# Tuning an antibody Fv against a DUF6841 domain protein

The target is a DUF6841 domain-containing protein from Alphaproteobacteria; the sequence below may be one domain of it. "DUF" marks a domain of unknown function.

Target sequence: MDLTQTLTAFYRDYITAWNAREFDRLAGFFDEPCMVATPDGAQSFASLADYQARQRQSFAAYEARGYSHTAVGELAVTPFGPGLALMDAPDVRRMHRDGSIMERRTAHYMLRLTPDGWRFVLVASYIIA

The binder is an antibody Fv, a heavy variable domain (H:) paired with a light one (L:). Residue numbers run straight along each chain, not by an antibody numbering scheme.

Starting binder, heavy then light: VH: QVQLKESGPGLVAPSQSLSITCTVSGLPQIVGPVNWVRQPPGKGLEWLGMIYAEGKSYYNSTLKSRLSISKDNSKSQIFLKMNSLQTIDDARYYCVRDGDFFFSGDYWGQGTLVTVSA VL: QAVVTQESALTTSPGETVTLTCRSSTGAVADGIVANWVQEKPDHLFTGLIGATGNRAPGVPARFSGSLIGDKAALTITGAQTEDEAIYFCALLSSGITVFGGGTKLTVL

In silico complex, binder last:
């Protein structure tokens, strides 16, 4: 499987785990340390336990607003040499329980190949109109 | 820093309509959910409603028949319209943006005072 | 619609730990409900402190923390400061709807 096929499958597994609320599995997609950046701020996480705790809290806030699941469109993968890659997800849709779109996002990921496989090291994203 | 500023009429005659504009400045653009909240003089806070970037809105059920929230993303503006104002609608009106995914916490405007005068 | 209840007033002293609570009339603050906490200072200065029950907003001092205690949401100030004298509102969010509590006036003497 080429790099694009590999990382597309990795991302789709990540979205599957996200939609299933499998927080322990979700943490395994990330490296230590990892960073999340949005226009509101950036934060690094030295431990995946701290990252998972933040994900649980953020997820609860989405659900309180009627969040159902995330749908994703086409992805683009750019290799940065052996063991490094950029992934662009320009069409990330958080869906309401009533079937409408809650928010649209663009997301960018930096990934590295670890001894245990590919991992996200940086997520940068923002909400689009 | 994200900043929100409300601009309203100040005075409204009874039975007339209120229109308030929330302008979002700084970075990022207005792309998250924006709420409208009011505080009558000497009283607590009342949530009026909210609108998502995609246009879906929710309203306080007791006020829903008199409220409309809309937006213009190209101008980074959110609009509150309220019909049939009475003196019970005297309040300071605020727009409040929800924080993004990992950066929870509301961003509040400074509010605009609306008085309904006979 | 739910009624959200807070203590009307609390008094503490500098350096003490104080906990404010937030209760829903419709049940426990846990199942599909999150709490936001907002501070009001003169004149009409509102600052979001806590979102998603436990997430401290950027720039908010570490002495502020949000949690669940029993069936209530809680805001804890560990080592209260004189500048923490303010009114604190909780807002409970569920199913797209936000309901504010009546606010707690915190006095720091």
């Amino acid at each position: 499987m080429d790099l694009t096929q590999t990382l597309t499958a990795f991302y789709r597994d990540y979205i599957t785990a996200w939609n299933a609320r499998e927080f322990d599995r979700l943490a395994g997609f990330f490296d230590e340390p990892c960073m999340v950046a949005t226009p509101d701020g950036a934060q690094s996480f030295a431990s995946l336990a701290d990252y998972q705790a933040r994900q649980r809290q953020s997820f609860a806030a989405y659900e309180a607003r009627g969040y159902s699941h995330t749908a994703v469109g086409e992805l683009a993968v750019t290799p940065f040499g052996p063991g490094l890659a950029l992934m662009d997800a320009p069409d990330v849709r958080r869906m309401h329980r009533d079937g409408s779109i809650m928010e649209r996002r663009t997301a960018h990921y930096m990934l590295r190949l670890t001894p245990d496989g590919w991992r996200f090291v940086l997520v940068a994203s923002y909400i689009i109109a | 820093q994200v900043q929100l500023k409300e601009s309203g009429p100040g005075l409204v005659a009874p039975s007339q309509s209120l229109s308030i504009t929330c302008t979002v400045s700084g970075l990022p653009q207005i792309v998250g959910p924006v709420n409208w909240v009011r505080q009558p003089p000497g009283k607590g806070l009342e949530w009026l409603g909210m609108i998502y970037a995609e246009g879906k809105s929710y309203y306080n059920s007791t006020l829903k028949s008199r409220l409309s929230i809309s937006k213009d993303n190209s101008k980074s503006q959110i609009f509150l319209k309220m019909n049939s104002l009475q003196t019970i609608d005297d309040a300071r009106y605020y727009c409040v943006r929800d924080g993004d995914f990992f950066f929870s916490g509301d961003y509040w405007g400074q509010g605009t005072l609306v008085t309904v005068s006979a | 619609q739910a009624v959200v209840t807070q203590e009307s007033a609390l008094t503490t002293s500098p350096g003490e730990t104080v906990t404010l609570t937030c209760r829903s009339s419709t049940g426990a603050v846990a199942d599909g409900i999150v709490a936001n906490w907002v501070q009001e200072k003169p004149d009409h200065l509102f600052t979001g402190l806590i979102g998603a029950t436990g997430n401290r907003a950027p720039g908010v001092p570490a002495r502020f923390s949000g949690s669940l205690i029993g069936d209530k949401a809680a805001l804890t100030i560990t080592g209260a400061q004189t500048e923490d004298e303010a009114i604190y509102f909780c807002a409970l969010l569920s199913s797209g709807i936000t309901v504010f509590g009546g606010g707690t006036k915190l006095t720091v003497l």

The site mixes greasy and charged surface. A helical stretch of the target from Y51 to R65 offers small residues such as A60, A61 and A64, with arginines R54 and R65 among them. Beside it lie strands carrying V36, T38, H96, M102, E103 and R105, and loops carrying P39, D40 and D98. In the starting model, the heavy chain's third loop (CDR-H3) reaches into the middle of this surface, CDR-H1 and CDR-H2 cover the strand side, and the light chain sits against the helix.

The structures and the binding outcomes alike were computed, by a model that predicts complexes and scores their interfaces; nothing here was measured.

## L:L93S + L:S94T

This variant changed neighboring residues in CDR-L3, and it was predicted to make the antibody bind the target worse. In the starting binder, L:L93 packed against the target's R65, while L:S94 only grazed A64. The new L:S93 had no more than a light touch on A64 and R65, and L:T94 did what the serine had done. H:M50 and H:Y107 picked up contacts with R65 and D40, without rescuing the prediction. A likely reason is that serine, smaller and more polar than leucine, covers less of the target here. The starting binder remained the working design.

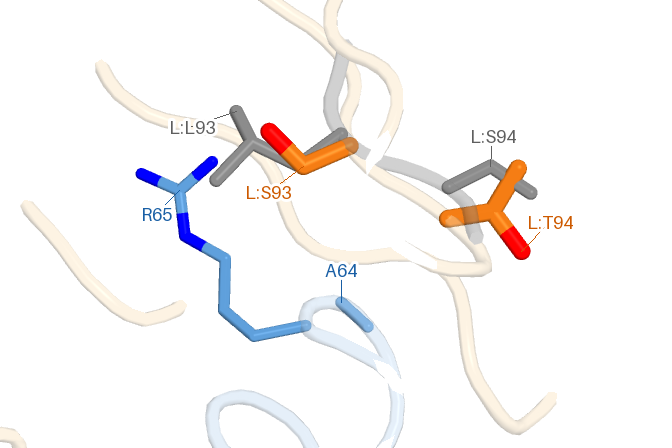
L:L93S and L:S94T beside target residues A64 and R65, with old side chains in gray, new ones in orange and the target's residues in blue. Each close-up shows one of several predicted models, with close polar atoms joined by dashes; the discussion ignores those that don't recur across predictions.

## H:D100G + H:F103L

Both replacements fell in CDR-H3, and the predicted binding outlook was negative: worse than the working design. H:D100 had formed a salt bridge with the target's R105, packed on T38 and made a backbone hydrogen bond to D40, despite sitting near that residue's like charge. H:G100 kept only a faint contact with D40. H:F103 had covered T38, D40, G41, A42 and Q43; H:L103 found no lasting partner. Glycine has no side chain to answer R105, which probably hurt, but the variant can't separate that from the loss of the phenylalanine. Neither replacement was kept.

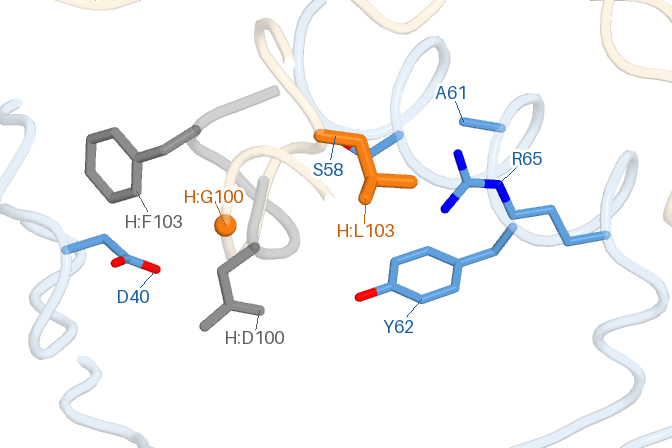
H:D100G and H:F103L near target residues D40, S58, A61, Y62 and R65, with the old binder laid onto the new pose.

## H:V31T + H:F101L + H:F103L

One replacement in CDR-H1 joined two in CDR-H3, and together they were predicted to favor complex formation, better than the working design. The CDR-H3 side chains traded places. H:F101 had packed on W18, S58 and Y62, whereas H:L101 packed on T38, G41 and A42. H:F103 had covered that second patch, and H:L103 now packed on S58 and A61. H:T31 merely brushed I127, where valine had packed.

There were costs: H:Y52 lost its hydrogen bond to R65's backbone and its packing on H96. Perhaps the smaller leucines suit these shallow, small-residue patches better than phenylalanine, but the three changes came together and none can take the credit. All three were carried forward.

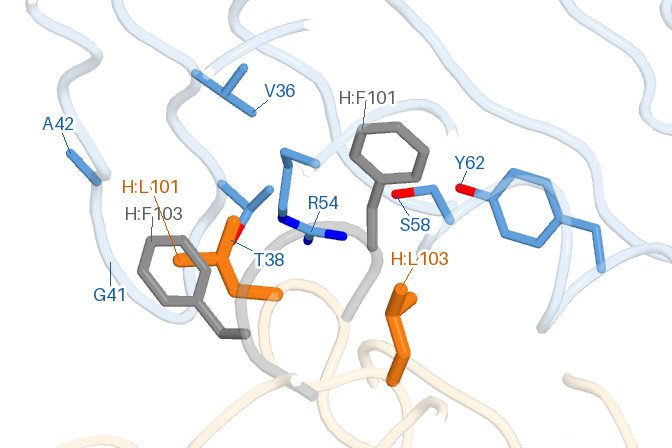
H:F101L and H:F103L around target residues V36, T38, G41, A42, R54, S58 and Y62, with the old binder laid onto the new pose.

## H:R97Y + H:D100H + L:S94T

The takeaway for this variant: predicted binding deteriorated badly. In the working design, H:R97 held a salt bridge with the target's D40, and H:D100 held one with R105. L:S94 was only a light neighbor of A64. With the replacements, the model could not settle on a trustworthy arrangement, so there are no new contacts to read. Tyrosine has no charge to offer D40, and histidine can't supply the negative charge that faced R105, a plausible reason for the collapse. The working design stood.

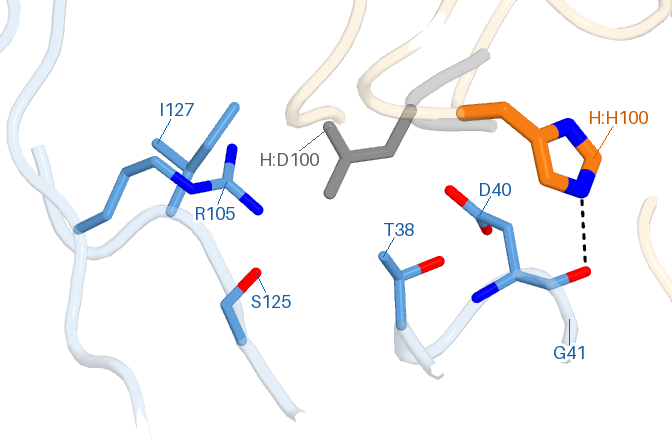
H:D100H near target residues T38, D40, G41, R105, S125 and I127.

## H:Y52R + H:A53T + H:D100P

Two replacements in CDR-H2 and one in CDR-H3 made up this variant, and the predicted call was far worse. H:Y52 had packed on the target's R65 and M102, H:A53 had lightly touched I127 and I128, and H:D100 had bridged to R105. Again the model gave no placement worth interpreting. Charge offers a likely explanation: arginine at 52 sets a positive group near R65, and proline at 100 removes the negative one facing R105. The variant does not show which mattered more, and nothing was carried forward.

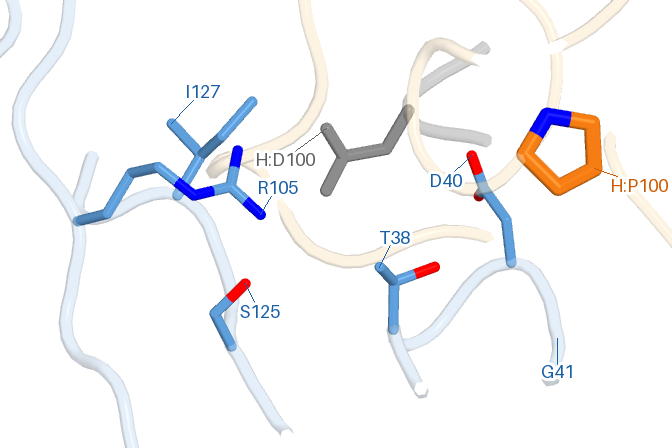
H:D100P near target residues T38, D40, G41, R105, S125 and I127, with the variant laid onto the earlier design's pose.

## H:R97H + H:L101I

This pair, both in CDR-H3, was classed as strongly affinity-reducing in the prediction. H:R97's salt bridge with the target's D40 disappeared, and H:H97 found no stable contact in its place. H:L101 left T38, G41 and A42, and H:I101 settled on A61 and Y62 instead. Some contacts improved, including H:Y52 on H96, but H:Y58 lost its hydrogen bond to H96. Histidine is shorter than arginine and often uncharged, so the lost pairing with D40 is a reasonable suspect, though isoleucine's part can't be excluded. Both residues reverted.

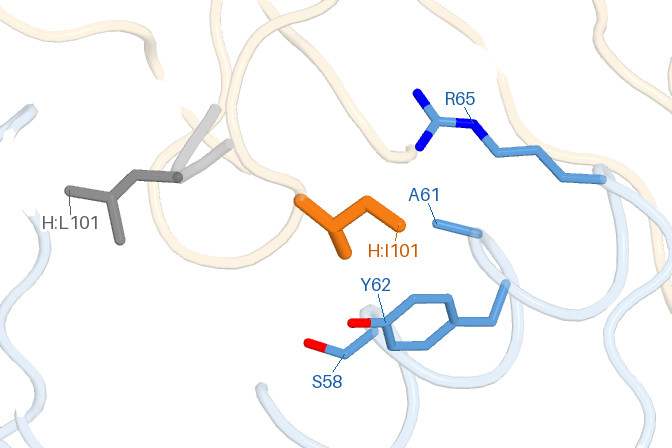
H:L101I near target residues S58, A61, Y62 and R65, with the old binder laid onto the new pose.

## H:E54W + H:Y58N

With both replacements in CDR-H2, the antibody was predicted to bind the target much worse. H:E54 had packed on E103 and R104 and formed a salt bridge with R104. H:W54 spread over I101, M102, E103 and R104, but without that bridge. H:Y58 had made a hydrogen bond to H96; H:N58 made no steady contact. Asparagine is smaller and not aromatic, so it probably fills the space by H96 poorly. The tryptophan's broader packing evidently didn't compensate. The working design was unchanged.

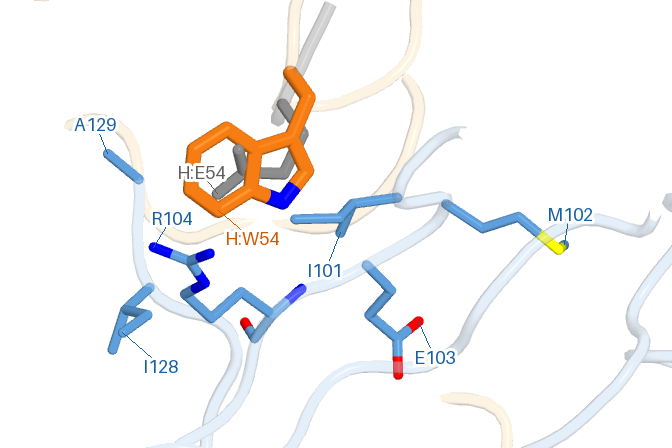
H:E54W near target residues I101, M102, E103, R104, I128 and A129.

## H:L101F + L:G96A

This variant put phenylalanine back at heavy position 101 and added a methyl group in CDR-L3. Its predicted binding outlook was negative, worse than the working design. H:F101 gave up T38, G41 and A42 to pack on Y62, with a backbone hydrogen bond to S58. L:A96 kept the backbone hydrogen bonding with A64 and also packed on R65. H:Y52 regained its contacts with H96 and R65's backbone, while H:Y58 lost its hydrogen bond to H96. The contacts don't clearly explain the drop, and neither replacement stayed.

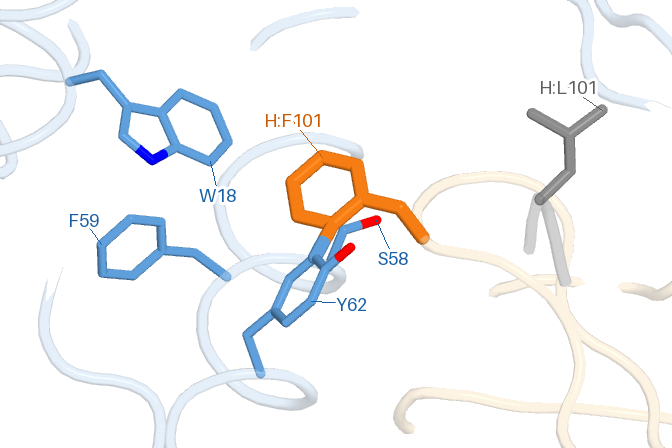
H:L101F near target residues W18, S58, F59 and Y62, with the old binder laid onto the new pose.

## H:P28K + H:G32V + H:E54V

Spread over CDR-H1 and CDR-H2, these three replacements were predicted to disfavor complex formation strongly. H:P28 had packed on the target's P39 and D40, and H:E54 had bridged to R104. In the variant, the binder sat differently: H:V54 rested on A9, F10 and D13, H:V32 skimmed R12, and H:K28 had no lasting partner. Valine can't replace glutamate's charge, but with the whole pose changed, the contacts can't assign blame to any one residue. The earlier residues were retained.

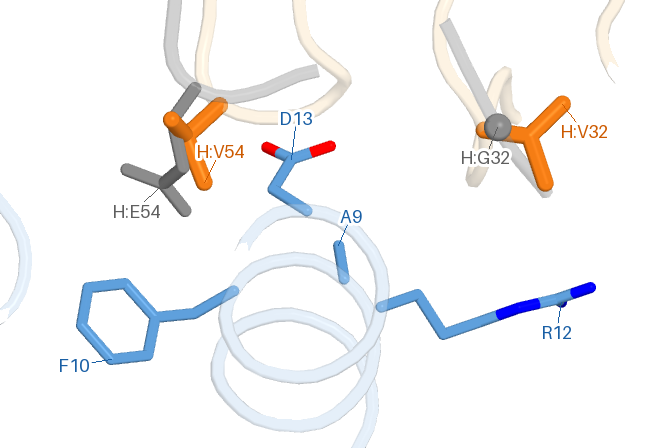
H:G32V and H:E54V near target residues A9, F10, R12 and D13, with the old binder laid onto the new pose.

## H:L101I + L:L93K

The takeaway here: predicted binding deteriorated sharply. L:L93 had packed on A64 and R65, but L:K93 only grazed A64. H:I101 moved from the T38, G41 and A42 patch to S58, A61 and Y62. Salt bridges elsewhere also went, H:E54 with R104 and H:D98 with R65. Lysine brings a positive charge towards the already positive R65, a likely source of trouble, though the isoleucine changed too. The working design stayed in place.

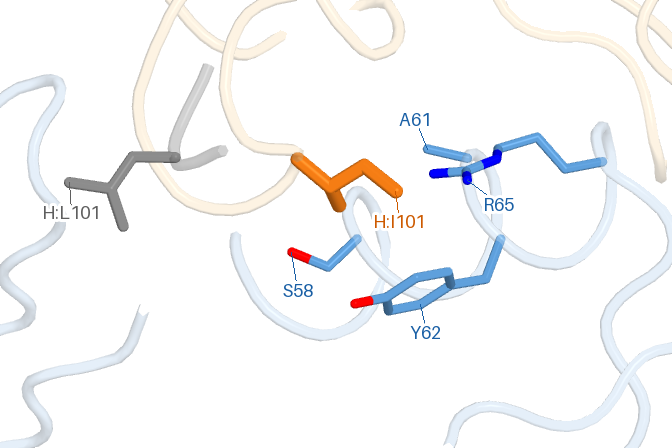
H:L101I near target residues S58, A61, Y62 and R65, with the old binder laid onto the new pose.

## H:K56Q + H:G99Y

One change in CDR-H2 and one in CDR-H3 drew a predicted call of far worse. H:K56 had paired its charge with the target's D98 and hydrogen-bonded to S100. H:Q56 kept the hydrogen bond but, being neutral, lost the salt bridge. H:Y99 packed on D40, where glycine had barely reached, and L:N55 gained contacts with R54. The missing charge pair may explain part of the fall, but the bulky tyrosine is an equal suspect. Neither was adopted.

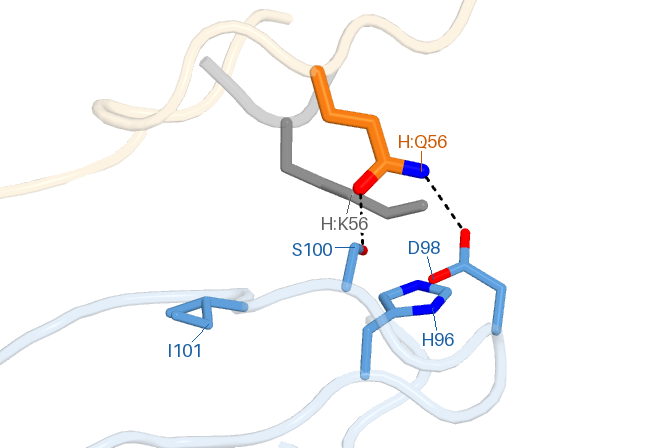
H:K56Q near target residues H96, D98, S100 and I101.

## H:P28S + H:D98E

This variant was classed as affinity-neutral in the prediction, about level with the working design. H:S28 touched P39 and D40 more lightly than proline had. H:E98 preserved the salt bridge with R65, as might be expected, since glutamate carries the same charge as aspartate. H:L101 shifted from T38 towards S58 and Y62, with no clear net effect. Without a gain, the working design kept its proline and aspartate.

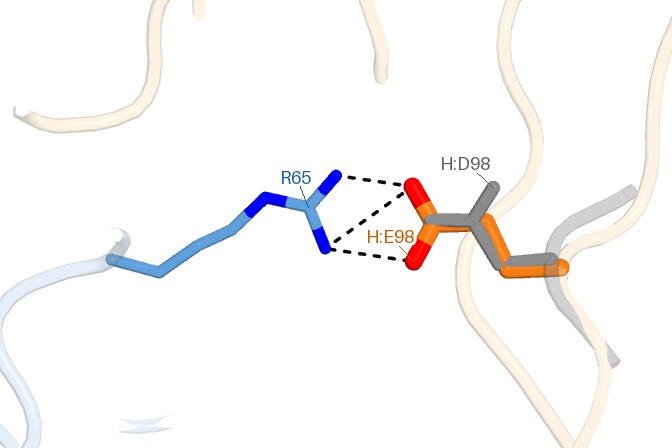
H:D98E near target residue R65.

## H:E54A + L:S95K

A CDR-H2 replacement and a CDR-L3 replacement together were predicted to make the antibody bind the target better. H:A54 gave up the salt bridge with R104, packed on I101 and M102, and formed backbone-to-backbone hydrogen bonding with M102. L:K95 kept the backbone pairing with A64 that serine had made. H:I30 now packed on I128, and H:Y52 recovered its contacts with H96 and R65's backbone.

Alanine's small size may let this loop sit closer to the strand, which would fit the poor results for bulkier tryptophan and valine. Still, lysine's share is unknown. Both replacements joined the working design.

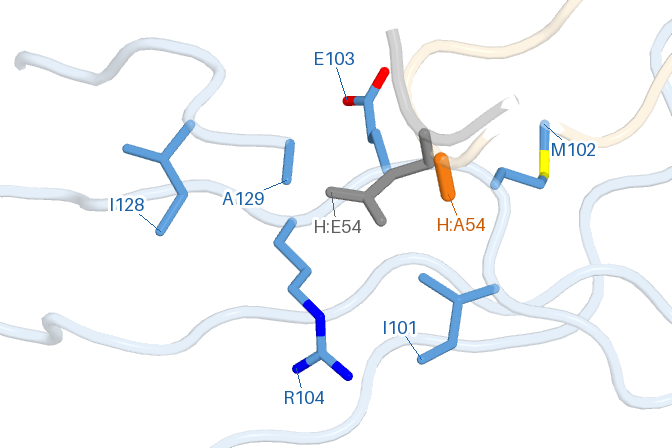
H:E54A near target residues I101, M102, E103, R104, I128 and A129.

## H:D100Y + H:L101G

For these CDR-H3 neighbors the predicted binding outlook was strongly negative. H:D100 had bridged to R105, packed on T38 and I127 and made its backbone hydrogen bond to D40; H:Y100 held no steady contact. H:L101 had packed on V36, G41 and A42, while H:G101 scarcely met S58. The pose shifted, and H:P28, H:I30 and H:A53 lost packing on P39, I128 and E103. Losing a charge and a greasy side chain together probably explains much of this. The working design was left as it was.

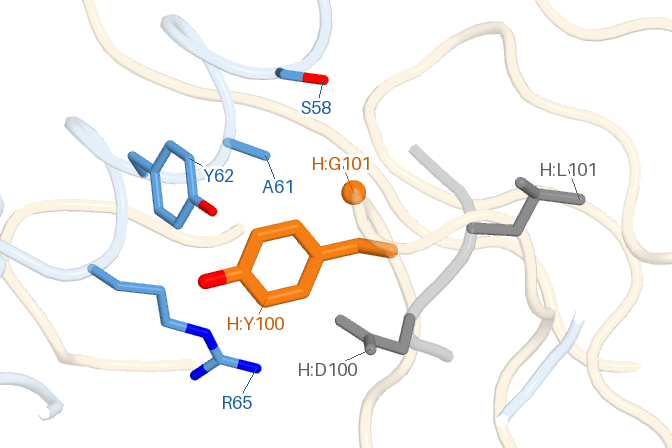
H:D100Y and H:L101G near target residues S58, A61, Y62 and R65, with the old binder laid onto the new pose.

## The final design

The best design overall carries H:V31T, H:E54A, H:F101L, H:F103L and L:S95K, and is predicted to bind far better than the starting binder.

Final binder, heavy then light: VH: QVQLKESGPGLVAPSQSLSITCTVSGLPQITGPVNWVRQPPGKGLEWLGMIYAAGKSYYNSTLKSRLSISKDNSKSQIFLKMNSLQTIDDARYYCVRDGDLFLSGDYWGQGTLVTVSA VL: QAVVTQESALTTSPGETVTLTCRSSTGAVADGIVANWVQEKPDHLFTGLIGATGNRAPGVPARFSGSLIGDKAALTITGAQTEDEAIYFCALLSKGITVFGGGTKLTVL

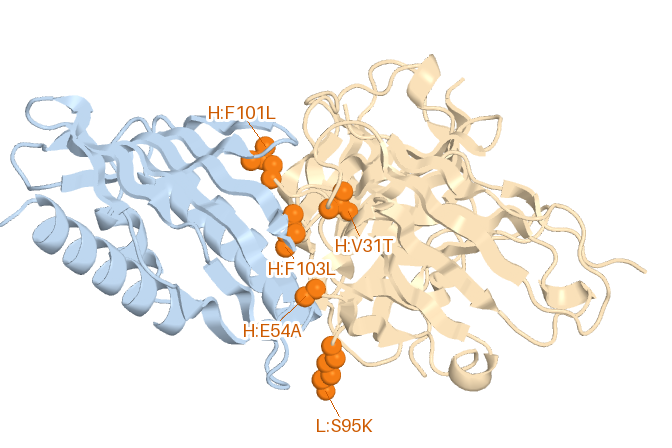
The whole final complex, with the target in pale blue, the binder in pale orange and the side chains that differ from the start as orange spheres.

## What this target wants from a binder

The predictions favor matching the target's charges. An aspartate at H:100 faces R105, and every replacement tried there (glycine, histidine, proline, tyrosine) came out worse, though always alongside other changes. An arginine at H:97 pairs with D40, and both tyrosine and histidine there appeared in much weaker variants. At H:98 an acid suits R65, and glutamate seemed as acceptable as aspartate. A lysine at H:56 pairs with D98, with less certain support.

Between the charges, modest greasy side chains look best. Leucine at H:101 covers V36, G41 and A42, and phenylalanine, isoleucine and glycine all featured in weaker variants. Leucine at H:103 meets A61 and Y62, but it also appeared in a losing pair, so its value may depend on its neighbors. Leucine at L:93 suits R65's flank better than serine or lysine seemed to. At H:54, small alanine beside M102 is favored over tryptophan or valine. Tyrosines at H:52 and H:58 serve R65, H96 and M102.

What to avoid, on this evidence, is added positive charge near R65, loss of the acid facing R105, and bulk at H:54. Since nearly every lesson comes from combined changes, single replacements would be the natural way to test them.